# Interface substitutions in a minibinder against a bacterial deoxynucleotide monophosphate kinase

Target kinase: MNAPSSLICLAGVSGAGKDTLGAYLAKQHGFERVALADPIKAALMGLLQLDPAQLWGDRRNEVDPRFGRAPRELYQRFGQACLELDPEVWLRPFRMRFDAIRRAGGRVVCTDLRTQAEWRAAREMGATIWLIERPGAGAPGALSRHATEMELLGLDRSSFDAVLRNDGTPDALYLTVKHMLEGAVGSRAT

Starting 64-residue binder: EFLKALKRFAESDDDDDDEDDSTRALRRLFRKVGPNPDALDEFLDASGFSKKELKRVLRKAFED

Modelled complex:
Amino acid sequence: MNAPSSLICLAGVSGAGKDTLGAYLAKQHGFERVALADPIKAALMGLLQLDPAQLWGDRRNEVDPRFGRAPRELYQRFGQACLELDPEVWLRPFRMRFDAIRRAGGRVVCTDLRTQAEWRAAREMGATIWLIERPGAGAPGALSRHATEMELLGLDRSSFDAVLRNDGTPDALYLTVKHMLEGAVGSRAT
Amino acid sequence: EFLKALKRFAESDDDDDDEDDSTRALRRLFRKVGPNPDALDEFLDASGFSKKELKRVLRKAFED
Repeated sequence: MNAPSSLICLAGVSGAGKDTLGAYLAKQHGFERVALADPIKAALMGLLQLDPAQLWGDRRNEVDPRFGRAPRELYQRFGQACLELDPEVWLRPFRMRFDAIRRAGGRVVCTDLRTQAEWRAAREMGATIWLIERPGAGAPGALSRHATEMELLGLDRSSFDAVLRNDGTPDALYLTVKHMLEGAVGSRAT
Repeated sequence: EFLKALKRFAESDDDDDDEDDSTRALRRLFRKVGPNPDALDEFLDASGFSKKELKRVLRKAFED
């Protein structure tokens, strides 16, 4: 079993626990959370003079009178329009940030990959990809069938280095992840 | 005034000169209102977009 790389990408449906595990990795294992959406929002902060509450906070859906639109609508439209011109536009700053963190000896966790191109790029960067499944969101036997849904997005089953069952106790998930981080490399390698 | 300058920049159909009037007006506004007065240039450098491409993106972001 290969040790997790310096980039971990978490896959799963909304509500599966990706943000919870991402926060755990950042707080307890020193990972830096890097989002694909952060460059979009940073660009709009500069170009449209929006502030952090409008981009990451509670005013995302509050209409900005300067534009007659909510900031969430603006960054969704802006981000999509950029993608239509260059499918790599948001991946490029992500790669640069990951490379900078990796060169400094850091590790990255990302939880917001969506498109087939984004997942392909993560694999090319050597990402460790973990699927998080939460039982009870649908019929329990459907979890094995729902792995096929990721295949419909073009992800091969070999693209997942592990499947993590999130069955309602964060501590159980964290213990599993801690063991995986330690098991293949040895905790004393650095 | 900021939105008007931004829309003028986005909707201008300038020739290939680098510093038209709409671009200069927008840069002056950035210098007045933000801690990052060169936000336009920083975005173009980071994205690799030309000014024409940014104008097209902004038009789409503001279209009704």

The site centred on a hydrophobic surface formed by target L47, L48, F67, L74, F78, C82 and L85, bordered by R69, R77 and E84. Binder F2, F30 and A39 met the target's G46–Q49 segment, while binder F43 bridged target L47 and F78. Helix 4 of the binder ran from target L85 toward R69.

All structures and outcomes were computed rather than measured, with changes in binding reflecting how a structure prediction model rated each interface.

## The surface around target F78 and L47

A61L, in binder helix 4, was predicted to improve binding. Alanine had rested against target R77 and F78; leucine kept both, reached L74 and formed a backbone hydrogen bond to R77. The longer side chain probably filled this hydrophobic patch better, although binder L58 lost its packing with target F78, and binder F62 with target L48. This became the working design.

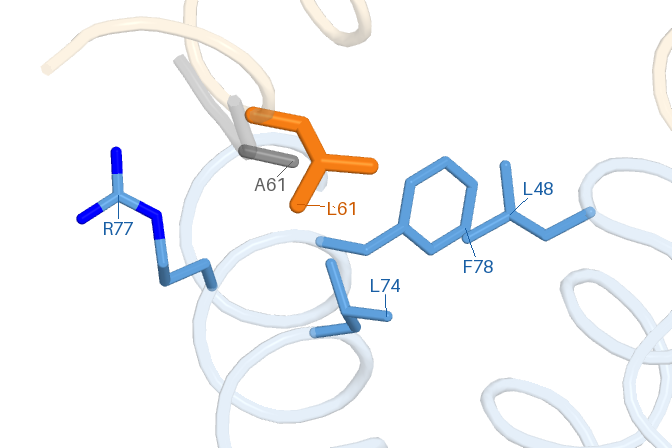
A61L is shown with target L48, L74, R77 and F78, with the old side chain gray, the new one orange and target residues blue. Dashes in these pictures mark polar contacts in a single prediction; some don't hold up in repeat predictions, and the text doesn't count them.

The design combining L3Y, F43M and L54F ranked far worse and was discarded. Binder L3 had contacted target F67, binder F43 had covered target A43, L47 and F78, and binder L54 had grazed the latter two. The new complex could not be modelled reliably, so its contacts offered no explanation.

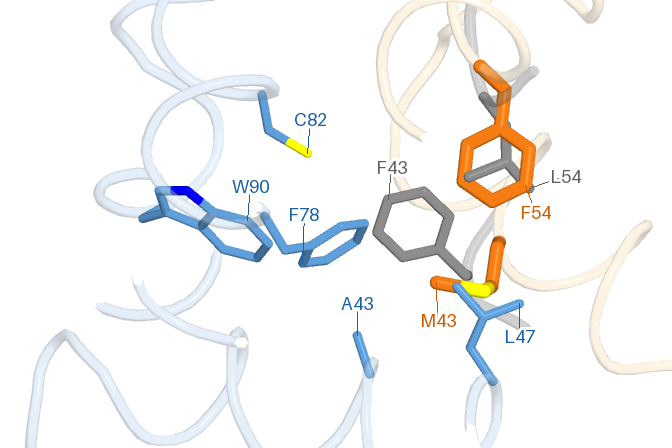
F43M and L54F are shown with target A43, L47, F78, C82 and W90.

A39Q, in helix 3, came out behind in the prediction and was not kept. Both side chains lay against target G46, and the distant hydrogen bond from binder L61 to target R77 disappeared. Close approach to a glycine may suit a small residue, though the local contacts did not explain the loss.

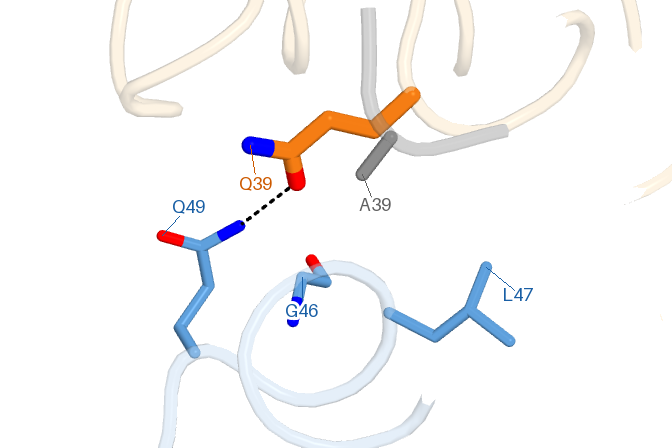
A39Q is shown with target G46, L47 and Q49.

With F2L, F30Y and V33N, predicted binding was much stronger. In helix 1, L2 gave up target L47, kept L48 and Q49, and gained F67. In helix 2, Y30 retained packing against target L47 and added a hydrogen bond to its backbone, presumably through the hydroxyl. Loop residue N33 only brushed target Q49, where valine had packed. The new bond and the leucine's fit were plausible contributors, but their effects were not separated. All three substitutions entered the working design.

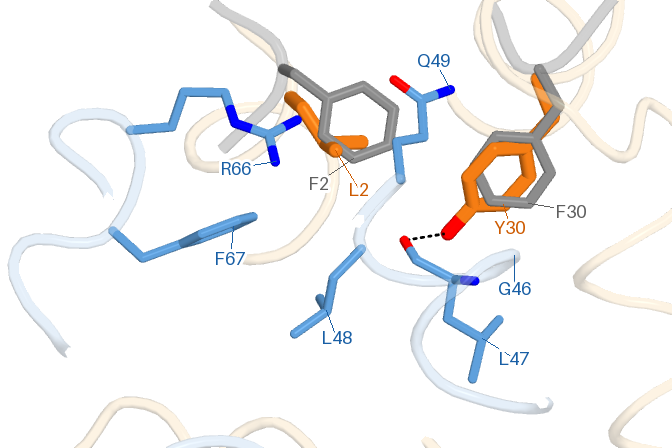
F2L and F30Y are shown with target G46, L47, L48, Q49, R66 and F67.

## The flanks near target R69, Q49 and L85

D64H was predicted to be neutral and was not adopted. The binder's terminal aspartate had only skimmed target R69 in the working design, and histidine made no stable contact, suggesting that this charge contributed little.

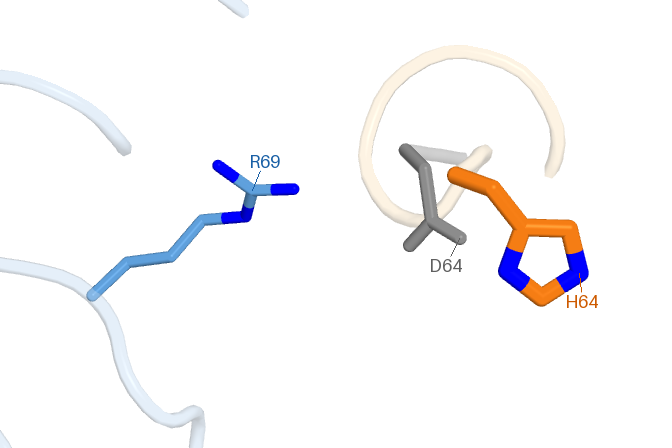
D64H is shown with target R69.

Together, L2V, K60H and F62Y ranked worse and were dropped. The shorter V2 kept target Q49 but lost L48 and F67. In helix 4, H60 lacked lysine's salt bridge to target E84, although it gained a backbone hydrogen bond to R77, and binder Y62 scarcely reached target F67. Binder L61 gained target L48 and switched its backbone bond from R77 to R69. Poorer coverage of target F67 may have contributed.

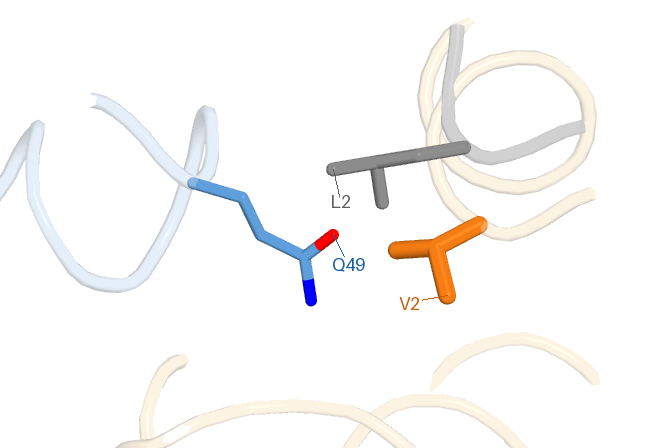
L2V is shown with target Q49, with the old binder laid onto the new pose.

E53D left predicted binding about the same and was not retained. This helix 4 position contacted target L85 with either acid, so the shorter side chain apparently sufficed.

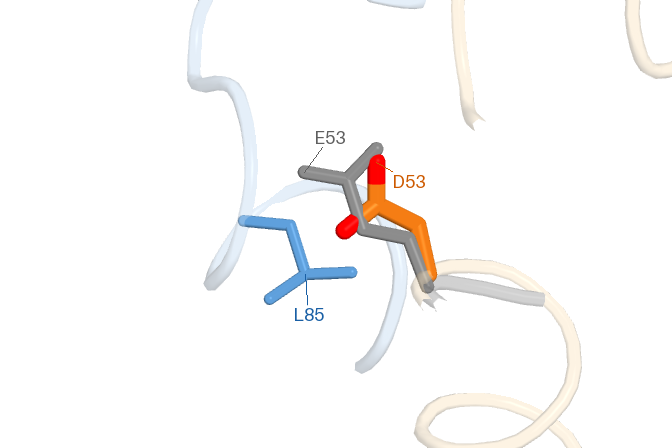
E53D is shown with target L85.

The combination of L2F, Y30L and S47V was predicted to impair binding greatly and was discarded. Binder F2 exchanged target F67 for L47. Binder L30, with neither ring nor hydroxyl, lost both packing and hydrogen bonding to target L47. In helix 3, V47 packed more closely against target V89, while binder L61 lost its bond to target R77. The losses at positions 2 and 30 were plausible causes.

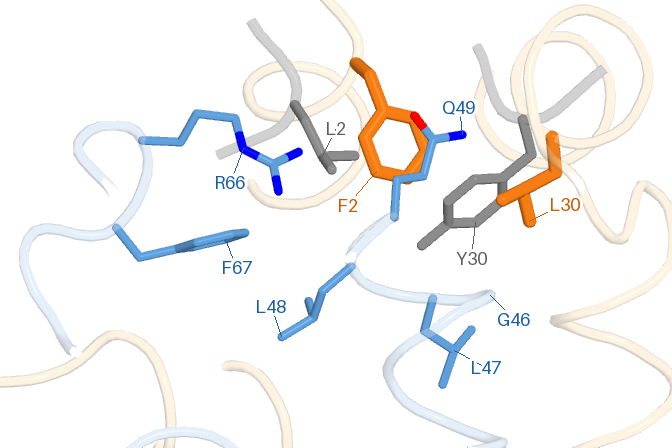
L2F and Y30L are shown with target G46, L47, L48, Q49, R66 and F67.

A design with S47T, L54K and K60R came out far behind in the prediction and was set aside. Binder T47 remained marginal, while R60 preserved the salt bridge to target E84 and added a backbone bond to R77. Binder K54 lost leucine's light contact with target F78. Placing a charge near that hydrophobic surface may have disturbed the fit, since binder A39 also lost target G46, and binder L61 its bond to target R77.

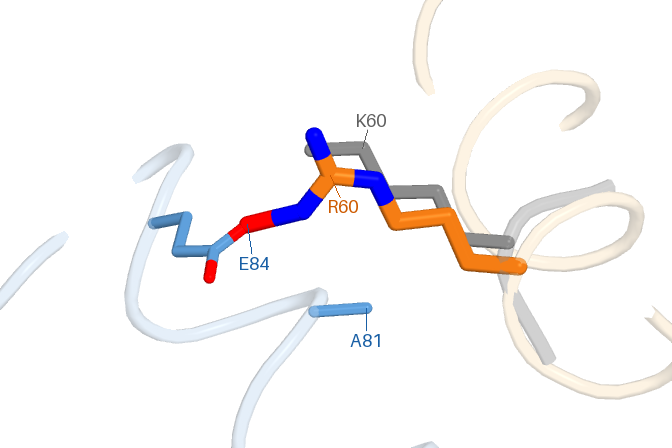
K60R is shown with target A81 and E84.

## Binder helices 1, 3 and 4

Predicted binding was weaker with L6I, A39G and R56L, which were not kept. Position 6 still touched target L47, L48 and F67 only lightly, and position 56 lost a faint contact with target L85. Without alanine's methyl group, G39 hardly met target G46, and glycine may also have loosened helix 3. New contacts from binder N36 to target M45 and from binder Y30 to target Q49 apparently did not compensate.

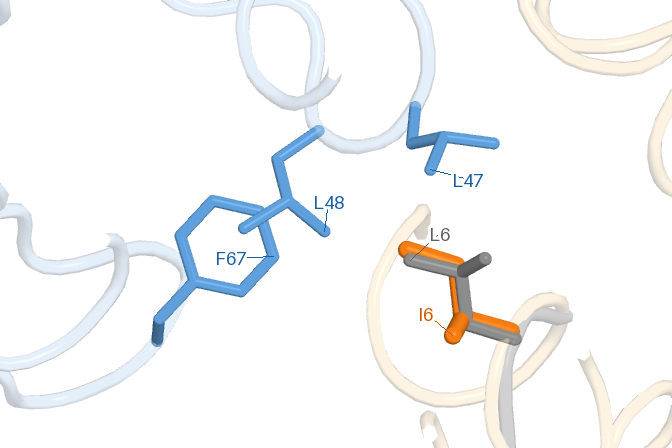
L6I is shown with target L47, L48 and F67.

V57I, in helix 4, ranked about level with the working design and was not adopted. Isoleucine kept target F78, A81 and C82 and extended to L85, so the extra carbon was accommodated without a predicted benefit.

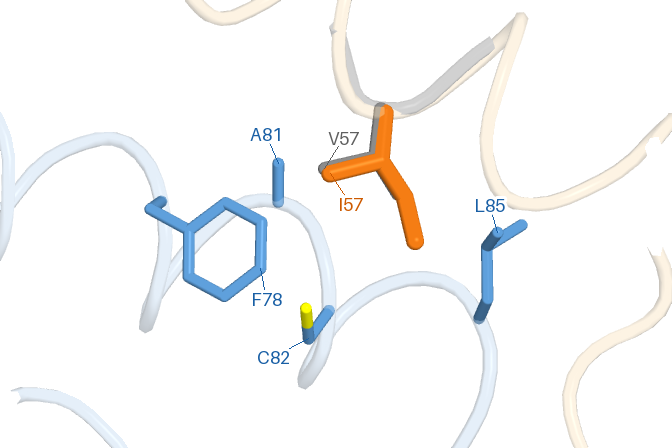
V57I is shown with target F78, A81, C82 and L85.

L2F, L6D and F62Y were jointly predicted to be strongly deleterious and were dropped. Binder F2 and D6 made no stable contacts, and binder L3 and Y62 no longer packed against target F67. Binder L61 and Y62 formed backbone bonds to target R69, and binder L58 gained target F78. An aspartate facing hydrophobic residues is costly to bury and may have displaced helix 1.

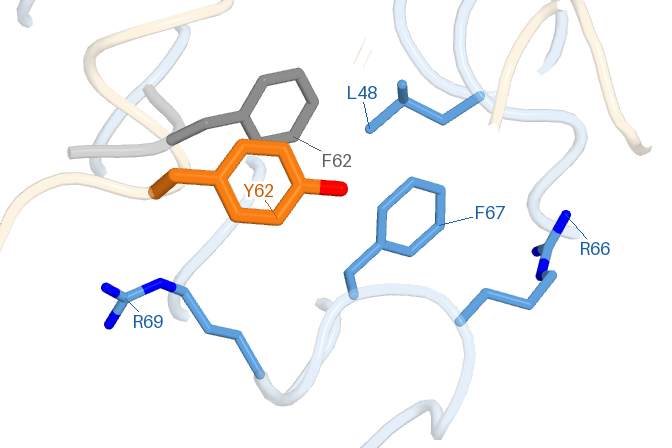
F62Y is shown with target L48, R66, F67 and R69.

L2Y alone ranked far worse, and leucine stayed. Tyrosine kept target L48 and Q49 and hydrogen-bonded to the L47 backbone, but lost F67, which binder L6 now engaged. Like phenylalanine, it did not span target L48 and F67, suggesting that an aromatic ring fitted here less well than leucine.

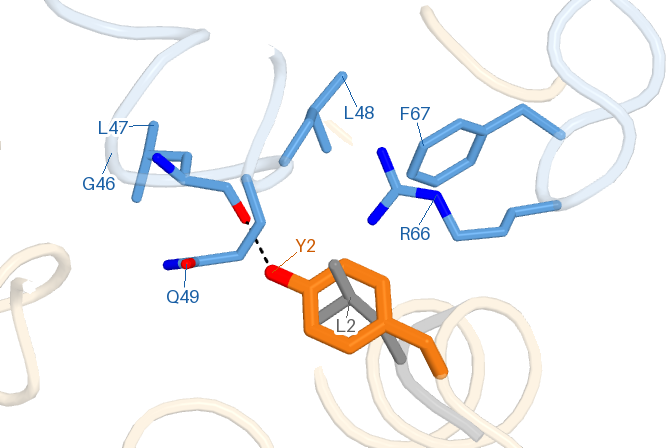
L2Y is shown with target G46, L47, L48, Q49, R66 and F67.

## Contacts at target E84 and G46

The design carrying P35A, D38N and K60E was predicted to be neutral and was not retained. In the binder loop, A35 kept target Q49 and position 38 stayed out of contact. Binder E60 replaced the salt bridge with a like charge near target E84, while keeping A81 and gaining a backbone bond to R77. The salt bridge thus seemed dispensable, although new contacts from binder Y30 and N33 to target Q49 could have masked a cost.

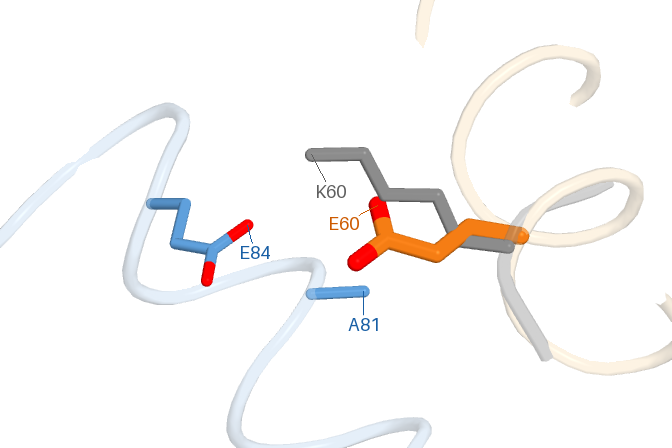
K60E is shown with target A81 and E84.

Y30M, A39R and D64E together made predicted binding much weaker and were discarded. Binder M30 still lay against target L47 but lost the hydrogen bond. Binder R39 remained on target G46, and binder E64 only grazed target R69. The missing hydroxyl, the bulk at position 39, or both may have been responsible.

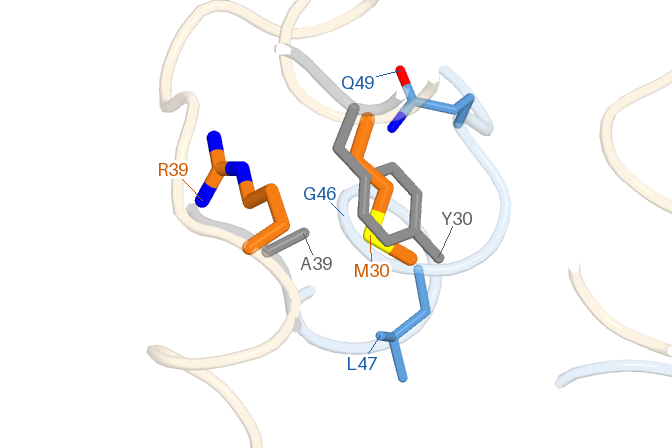
Y30M and A39R are shown with target G46, L47 and Q49.

The combination of A39S, F43I and F62W ranked far worse and was not kept. Binder S39 retained target G46, but binder I43 no longer reached target F78, and binder W62 left target F67 for faint contacts with R69 and R77. Binder L61 also shifted from target R77 toward L48 and R69. Loss of the aromatic pairings was a plausible explanation.

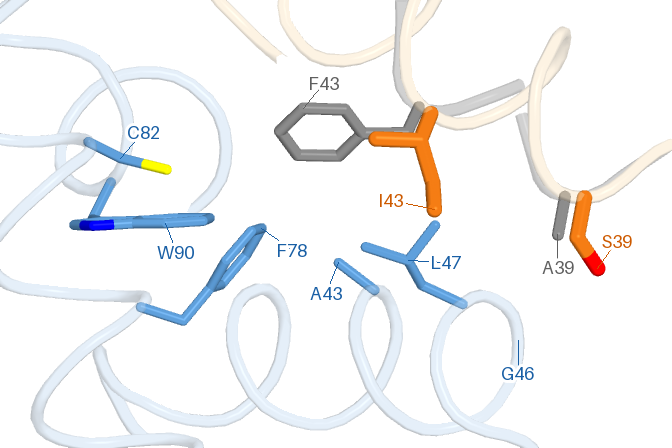
F43I and A39S are shown with target A43, G46, L47, F78, C82 and W90.

## The interface as a whole

The best design carried F2L, F30Y, V33N and A61L. It ranked far better than the start, and its interface was predicted with confidence.

Its sequence: ELLKALKRFAESDDDDDDEDDSTRALRRLYRKNGPNPDALDEFLDASGFSKKELKRVLRKLFED

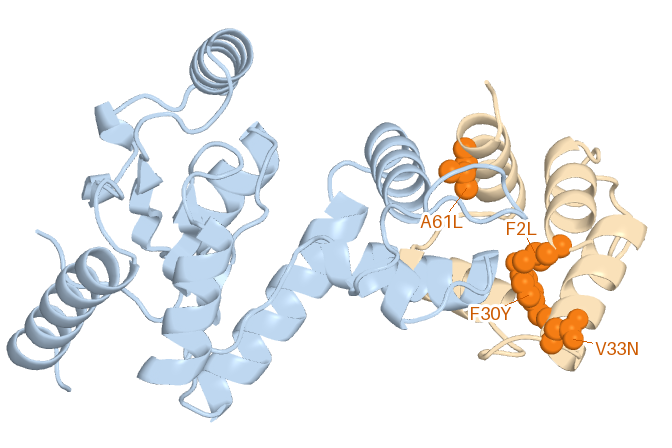
The whole final complex is shown with the target pale blue, the binder pale orange and side chains that differ from the start as orange spheres.

The predictions favored closely fitted hydrophobic side chains. Single substitutions supported leucine at binder position 61 against target L74, R77 and F78, leucine over tyrosine at position 2 against target L48 and F67, and alanine over glutamine at position 39 against target G46. Combined substitutions suggested, less directly, keeping binder Y30 for its bond to the target L47 backbone, and binder F43 and F62 against target F78 and F67, respectively. Binder F49, never varied, and V57 covered the surface around target C82.

The predictions tolerated conservative changes at binder positions 53 and 57 and altered charge at 64 and, in combination, 60. They disfavored designs that placed charge at positions 6 or 54, removed the hydroxyl at 30, or put a long side chain at 39.